# Side-chain changes in a minibinder against an Oligoflexus response regulator

The target was a response regulator from Oligoflexus, possibly a single domain of it: MIQKPCLIIAEDSRTIRDQLLFFLKLPELDVLPAEDGIEALALFDANKDRVRIILTDIHMPKLEGLELARILREDRSFTGPIIVLTQQGDNAMIRKARELGVNGWLIKPFKGEELLQIIKRILSEEKQKKKEVS

The starting design was a 69-residue minibinder: PSKEEIDEEASELFDAFYEAVQKAESEEEKKRVYKLAESVQMYLQILIEEKDYEKMEEVIKIGKKKLAQ

Predicted complex (target, then binder):
Amino acid sequence: MIQKPCLIIAEDSRTIRDQLLFFLKLPELDVLPAEDGIEALALFDANKDRVRIILTDIHMPKLEGLELARILREDRSFTGPIIVLTQQGDNAMIRKARELGVNGWLIKPFKGEELLQIIKRILSEEKQKKKEVS
Amino acid sequence: PSKEEIDEEASELFDAFYEAVQKAESEEEKKRVYKLAESVQMYLQILIEEKDYEKMEEVIKIGKKKLAQ
Repeated sequence: MIQKPCLIIAEDSRTIRDQLLFFLKLPELDVLPAEDGIEALALFDANKDRVRIILTDIHMPKLEGLELARILREDRSFTGPIIVLTQQGDNAMIRKARELGVNGWLIKPFKGEELLQIIKRILSEEKQKKKEVS
Repeated sequence: PSKEEIDEEASELFDAFYEAVQKAESEEEKKRVYKLAESVQMYLQILIEEKDYEKMEEVIKIGKKKLAQ
């Protein structure tokens, strides 16, 4: 119950994945990196009670990011925020992501500090939501 | 350079950024290191998508040089 919340990063580029880990260092958040959608799904299944945020690139080997999002929404009943990292000009992919209930997308290139602030805001809003319900 | 070589060089650089943040004597120095890391991160995001590993190596070398100043 008092489990540290976690964020799963699904990103196949080691260089980008290591950058994200550098910028997303928060003591109150576990960041679990995955190299593809299959690994991300396995991490989700192993940690489902504490997964708060999914951050996924669209294009990954084995299981792409939008298919990962579909599985999480439809087969795992995950209702938390899913954020997609995408390229400029991916309008069709952004529309598809919206249909799957993806909550945000960041167009590359994006600043690590901007992503960190987005994550902090999501975590803060969840605290406020919990207060209002209780 | 190969993708694998770039992955390793980038990883080493970001480890060095982390160490520099931990050793920083002031918030001003921490901010300098974060700003440098963000600049490198921004360039590498573009270059990795273009698979321009030669320019990525150049950016990493410049980042290492600026970190050491």

The site comprised a target helix running from Arg14 to Phe23, nearby Lys25 and Gln87, and the stretch from Lys108 to Glu113, where a loop led into another helix. The binder faced it with helices 1 and 2. All structures and binding effects described here were predicted by computer, and none was measured. Each candidate was made from the best design so far, called the working design, and compared with it.

## 1. A10L/Y34R

The binder's Ala10, in helix 1, rested on target Thr15, and its Tyr34, in helix 2, on target Phe22. Predicted binding after A10L/Y34R was weaker. Leu10 still met Thr15, Arg34 traded Phe22 for a salt bridge to target Glu113, and binder Ser11 lost its hydrogen bond to target Asp18. The new charge pair may not have repaid the lost aromatic packing, though either change could have been responsible. Neither was kept.

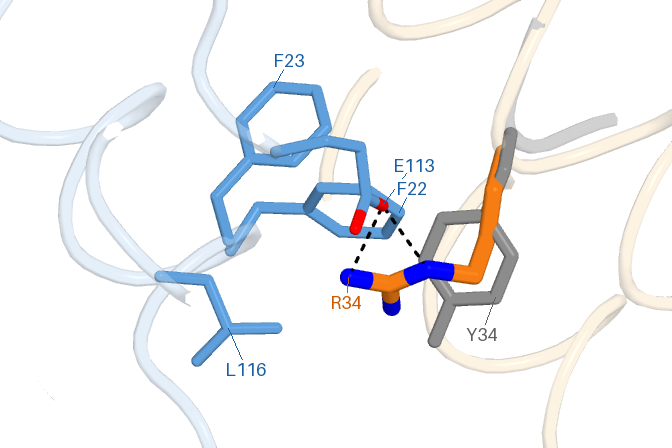
Y34R near target Phe22, Phe23 and Glu113, with the old side chain gray, the new one orange and target residues blue. The close-ups each come from a single predicted structure, whose polar contacts are dashed; a bond that most other predictions lack is treated as absent in the text.

## 2. E38M/E49R

In binder helix 2, Glu38 lay against target Phe23 and Lys111, while Glu49 hydrogen-bonded to target Gln87 and paired with target Lys108. The variant was predicted to perform on par with the working design, which stayed unchanged. Met38 added contact with target Glu113 and binder Val21 reached target Phe22, but Arg49 only grazed the glutamate's partners. Extra packing may have offset the lost polar contacts.

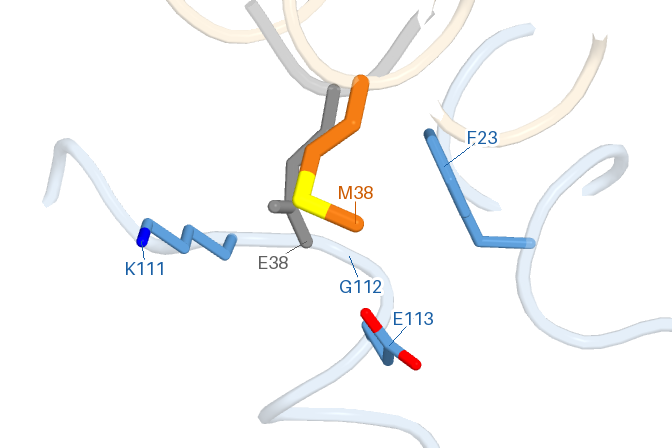
E38M beside target Phe23, Lys111, Gly112 and Glu113.

## 3. Q45F

Gln45, in binder helix 2, lay across target Pro109 and Phe110 and hydrogen-bonded to the Phe110 backbone. The modelled effect of Q45F was a looser hold, and it was dropped. Phe45 kept the packing and reached target Ile16, but its ring could not form the hydrogen bond, which probably mattered more than added hydrophobic surface.

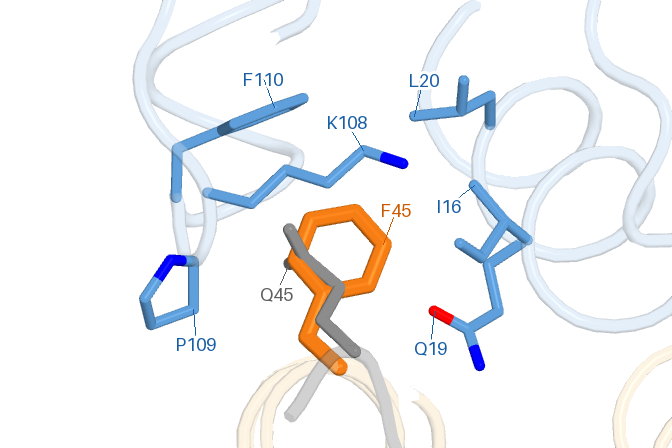
Q45F among target Ile16, Gln19, Pro109 and Phe110.

## 4. I6W/Y18M

In binder helix 1, Ile6 only brushed target Thr15, whereas Tyr18 leaned on target Phe22 and Lys25. With the binder carrying I6W/Y18M, predicted affinity fell sharply, and the pair was discarded. Trp6 remained marginal and Met18 kept the tyrosine's partners, so the contacts did not explain the loss.

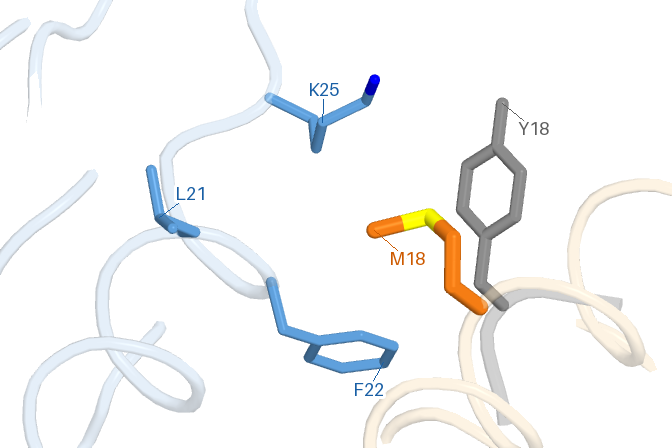
Y18M next to target Leu21, Phe22 and Lys25.

## 5. E8L/E49D

Glu8, in binder helix 1, formed a salt bridge with target Arg14, and binder Glu49 engaged target Gln87 and Lys108. Changed by E8L/E49D, the binder was expected to bind less strongly. Leu8 had no lasting contact, and the shorter Asp49 scarcely reached the target. Losing salt bridges on both helices was a plausible cause, and neither change was retained.

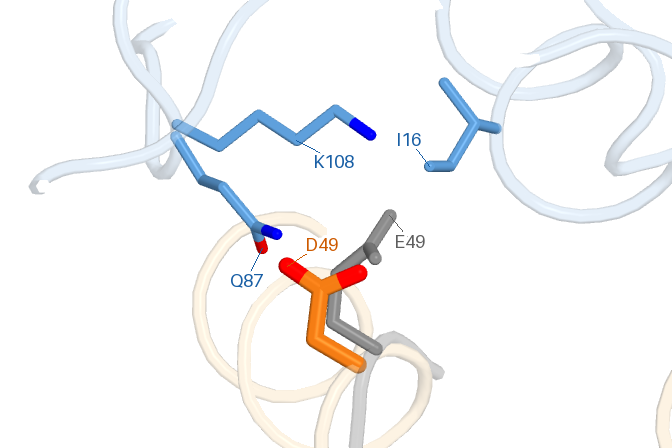
E49D with target Ile16, Gln87 and Lys108.

## 6. F14Y

Phe14, in binder helix 1, sat against target Gln19 and Phe22. Predicted binding after F14Y was much stronger, and this candidate became the working design. Tyr14 kept the same partners, and binder Val21 gained contact with Phe22. A hydroxyl may have suited the polar surroundings of Gln19, but it made no new hydrogen bond to the target, and the Val21 contact had also appeared in weaker candidates. The size of the gain remained unexplained.

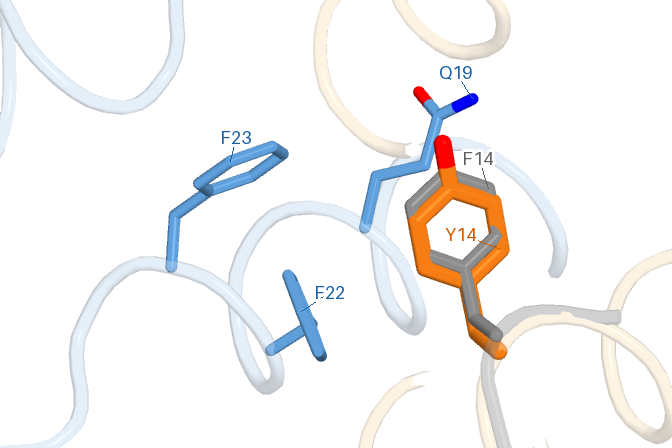
F14Y beside target Gln19, Phe22 and Phe23.

## 7. V59I

Val59, in binder helix 3, had no persistent contact with the target. The V59I variant was computed to perform about as well as the working design and was not adopted. Ile59 also stayed off the interface, where an extra methylene group presumably mattered little.

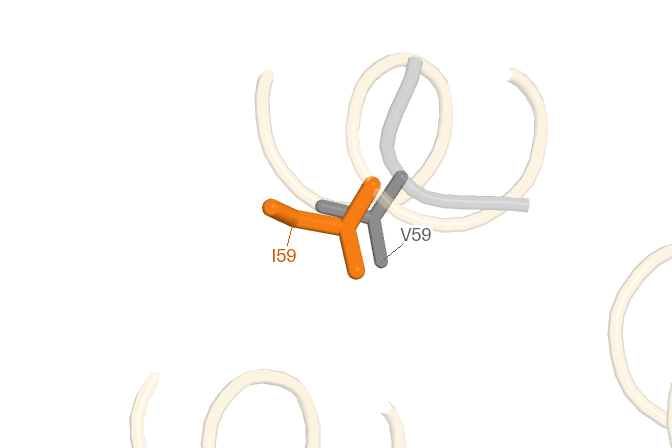
V59I, with no target residue near enough to be drawn.

## 8. K30L/Q41S

In binder helix 2, Lys30 made no stable target contact. Gln41 touched target Gln19, Phe23 and Lys111 and hydrogen-bonded to the target backbone at Phe110 and Gly112. The predicted effect of K30L/Q41S was a tighter hold, and both changes entered the working design.

Leu30 stayed off the target. Ser41 packed against Gln19 and Phe23, with a backbone hydrogen bond to Gln19. Binder Tyr14 now bonded to Gln19 too and touched target Asp18, and binder Glu38 bonded to the Gly112 backbone, although binder Ser11 lost its bond to Asp18. The smaller residue may have let its neighbours settle onto the target.

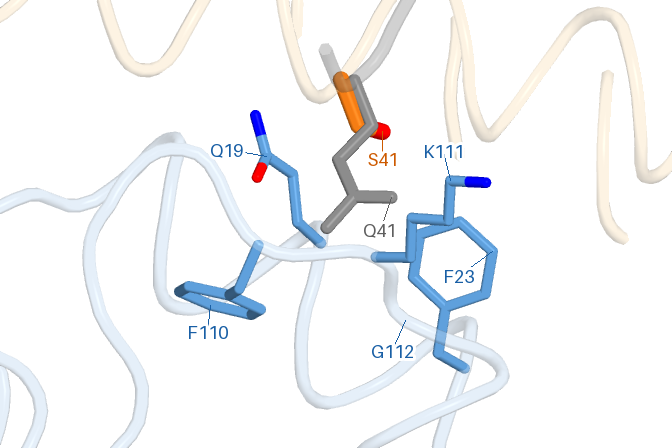
Q41S among target Gln19, Phe23, Phe110, Lys111 and Gly112.

## 9. S41Q

This change reverted binder Ser41, which contacted target Gln19 and Phe23, while leaving Leu30 in place. With S41Q, computed affinity fell, so serine stayed. Gln41 regained its bonds to the target backbone, but binder Tyr14 lost its bond to Gln19 and its contact with target Asp18. This isolated a benefit from serine and suggested that glutamine made its own bonds at a neighbour's expense.

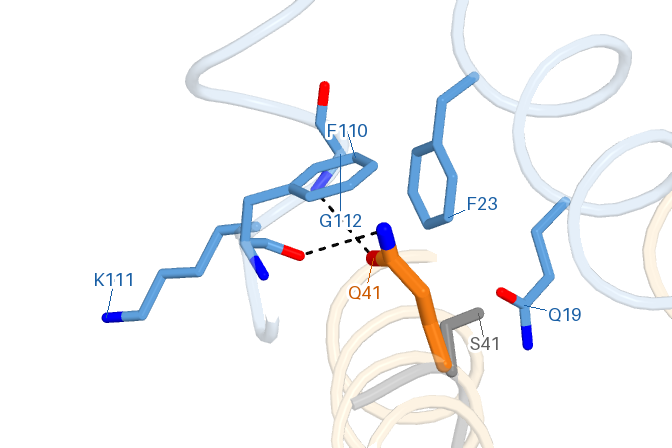
S41Q with target Gln19, Phe23, Phe110 and Gly112.

## 10. D7R

Asp7, in binder helix 1, lay against target Arg14 and hydrogen-bonded to target Thr15. Given D7R, the binder was predicted to bind less strongly, and the change was set aside. Arg7 hardly touched either residue. The lost hydrogen bond and a positive charge placed near Arg14 were the likely costs.

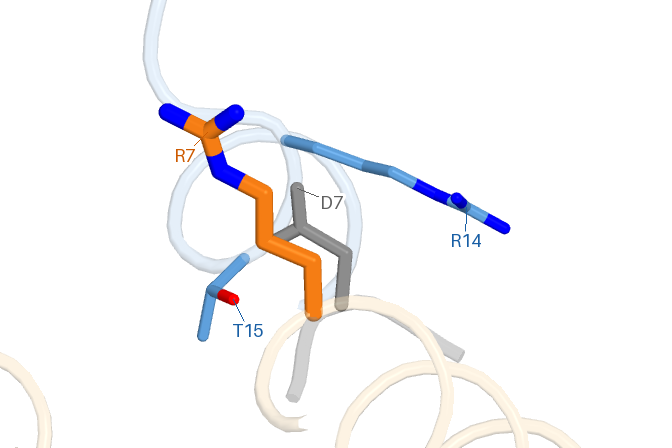
D7R beside target Arg14 and Thr15.

## 11. D7G/E38G

Binder Asp7 engaged target Arg14 and Thr15. Binder Glu38 packed against target Phe23 and Lys111 and bonded to the backbone of target Gly112 and Glu113. Modelled binding after D7G/E38G was weaker, so both acids stayed. The glycines retained only glancing contact. Lost hydrogen bonds and glycine's tendency to destabilize helices could both have contributed, and neither position could be singled out.

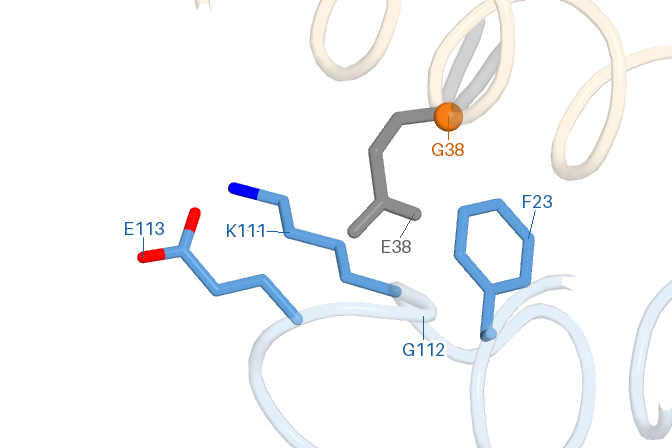
E38G near target Phe23, Lys111, Gly112 and Glu113.

## 12. S41A/L44F

In binder helix 2, Ser41 contacted target Gln19 and Phe23, and Leu44 skimmed target Thr15 and Gln19. The variant was predicted to perform far worse than the working design and was dropped. No reliable bound arrangement emerged, so there were no new contacts to interpret. The missing hydroxyl, the added ring or their combination might have disturbed the fit.

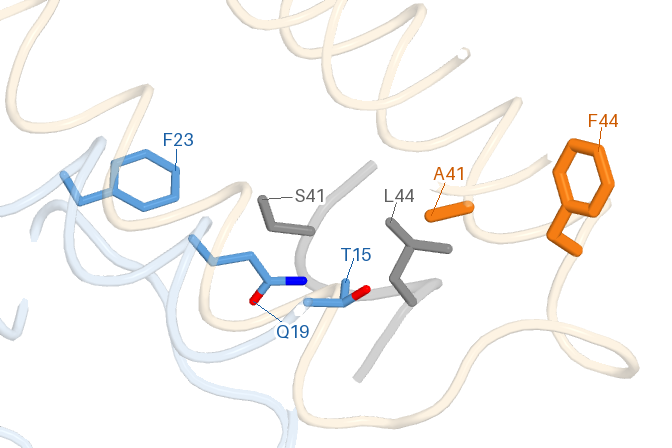
S41A/L44F laid onto the earlier design's pose, with target Thr15, Gln19 and Phe23.

## 13. Y14S

Binder Tyr14 spanned target Asp18, Gln19 and Phe22 and hydrogen-bonded to Gln19. The computed effect of Y14S was a looser hold, so tyrosine remained. Ser14 merely brushed Asp18, and new contacts between binder Tyr18 and Phe22 did not compensate. A hydroxyl alone was apparently insufficient without the ring's reach and packing surface.

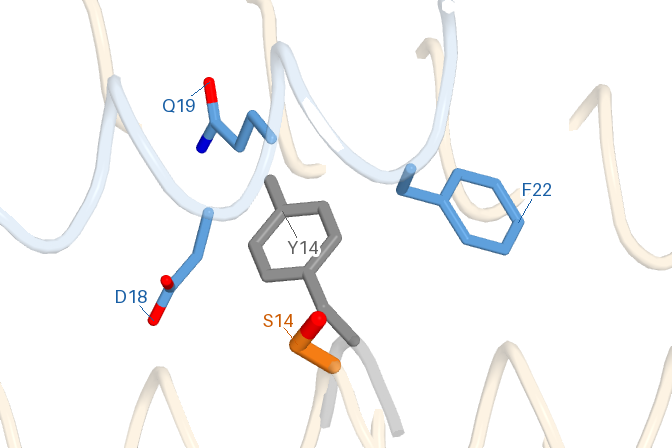
Y14S facing target Asp18, Gln19 and Phe22.

## 14. S41E

Binder Ser41 met target Gln19 and Phe23 about one helical turn from binder Glu38. When the binder carried S41E, its predicted affinity fell steeply, and the change was rejected. Glu41 bonded to the backbone of target Gly112, while Glu38 lost its bonds to target Gly112 and Glu113 and its contact with Phe23. The long acidic side chain probably both competed with Glu38 and repelled it, consistent with the milder loss from neutral glutamine.

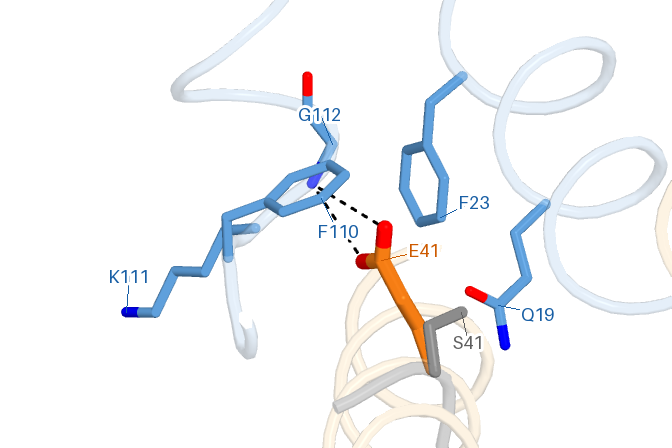
S41E among target Gln19, Phe23, Lys111 and Gly112.

## 15. A10M

Binder Ala10 rested its methyl group on target Thr15. Changed by A10M, the binder was expected to bind less strongly, so alanine was kept. Met10 still touched Thr15, but binder Asp7 lost its hydrogen bond there, binder Glu8 its salt bridge to target Arg14, and binder Ile48 its contact with target Ile16. Extra bulk may have wedged this end of the interface apart, a reading also compatible with leucine in candidate 1.

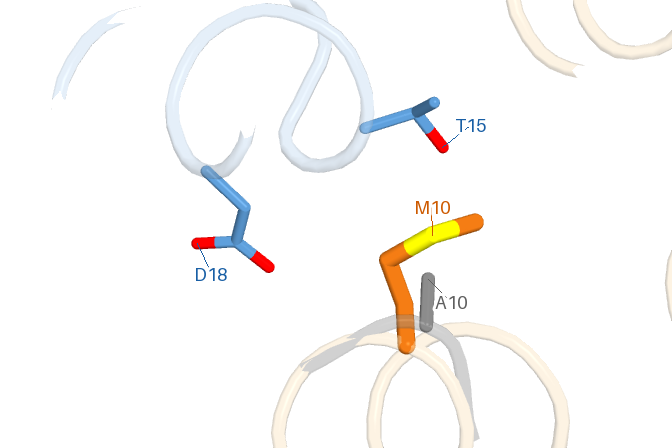
A10M next to target Thr15 and Asp18.

## 16. E8L/L44F

Binder Glu8 paired with target Arg14, while binder Leu44 scarcely reached target Thr15 and Gln19. Predicted binding after E8L/L44F was about the same, and the working design stood. Leu8 gave up the salt bridge, Phe44 settled on Thr15, and binder Tyr18 gained contacts with target Phe22, so gains and losses may have cancelled. Because Phe44 was tolerated here, the loss in candidate 12 more likely arose from Ala41 or from that particular pairing.

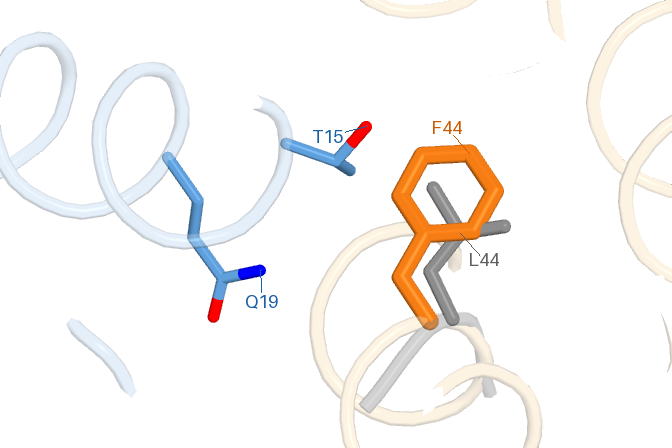
L44F beside target Thr15 and Gln19.

## 17. Q45I

Binder Gln45 lay on target Pro109 and Phe110 and hydrogen-bonded to both target Gln19 and the Phe110 backbone. The Q45I variant was predicted to perform worse than the working design and was not kept. Ile45 touched those residues and target Lys108 but lost the hydrogen bonds. As with phenylalanine, nonpolar packing seemed a poor substitute for the amide.

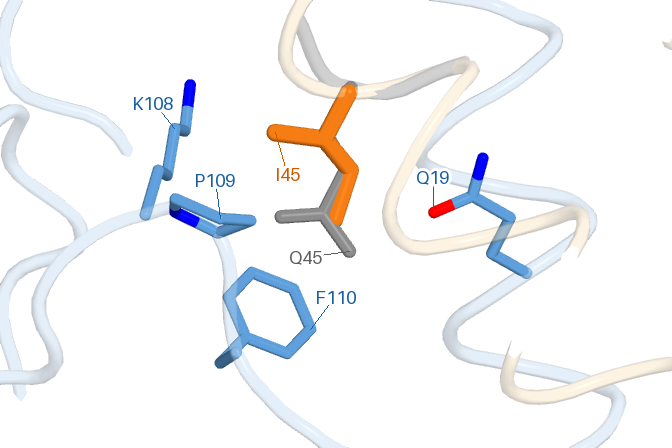
Q45I with target Gln19, Lys108, Pro109 and Phe110.

## The final design and what the target favored

Candidate 8, carrying F14Y/K30L/Q41S, was the best design overall, with a confidently modelled interface and much stronger predicted binding than the start.

Its sequence was: PSKEEIDEEASELYDAFYEAVQKAESEEELKRVYKLAESVSMYLQILIEEKDYEKMEEVIKIGKKKLAQ

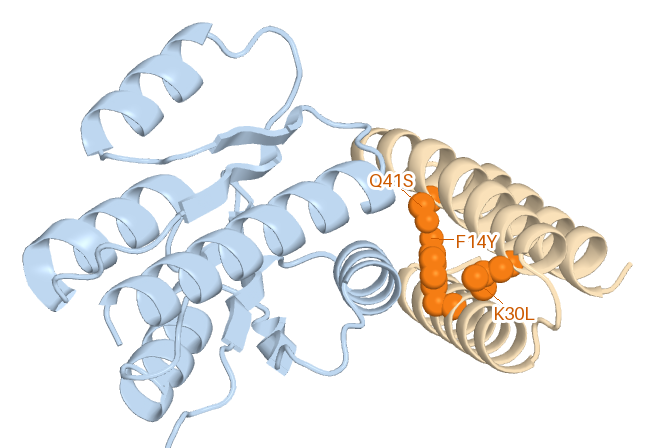
The whole final complex, with the target pale blue, the binder pale orange and the side chains changed by F14Y/K30L/Q41S as orange spheres.

The predictions favored an interface built around target Gln19, Phe22 and Phe23. Binder position 14 did best with tyrosine, which offered both a ring and a hydroxyl. Position 41 did best with small, polar serine, which appeared to leave room for binder Tyr14 and Glu38 to form hydrogen bonds. Position 45 favored glutamine, bridging target Gln19 and the Phe110 backbone. Binder Leu30 was carried along without evidence of a benefit of its own.

Near target Arg14 and Thr15, the predictions favored an acidic aspartate at binder position 7 and a small alanine at 10. The case for binder Glu8, Tyr18, Tyr34, Glu38 and Glu49 was less certain, because they were changed only in pairs.

The changes to avoid, by these predictions, were removing the ring at binder position 14, placing a long and especially an acidic side chain at 41, making 45 hydrophobic, putting positive charge at 7, and adding bulk at 10.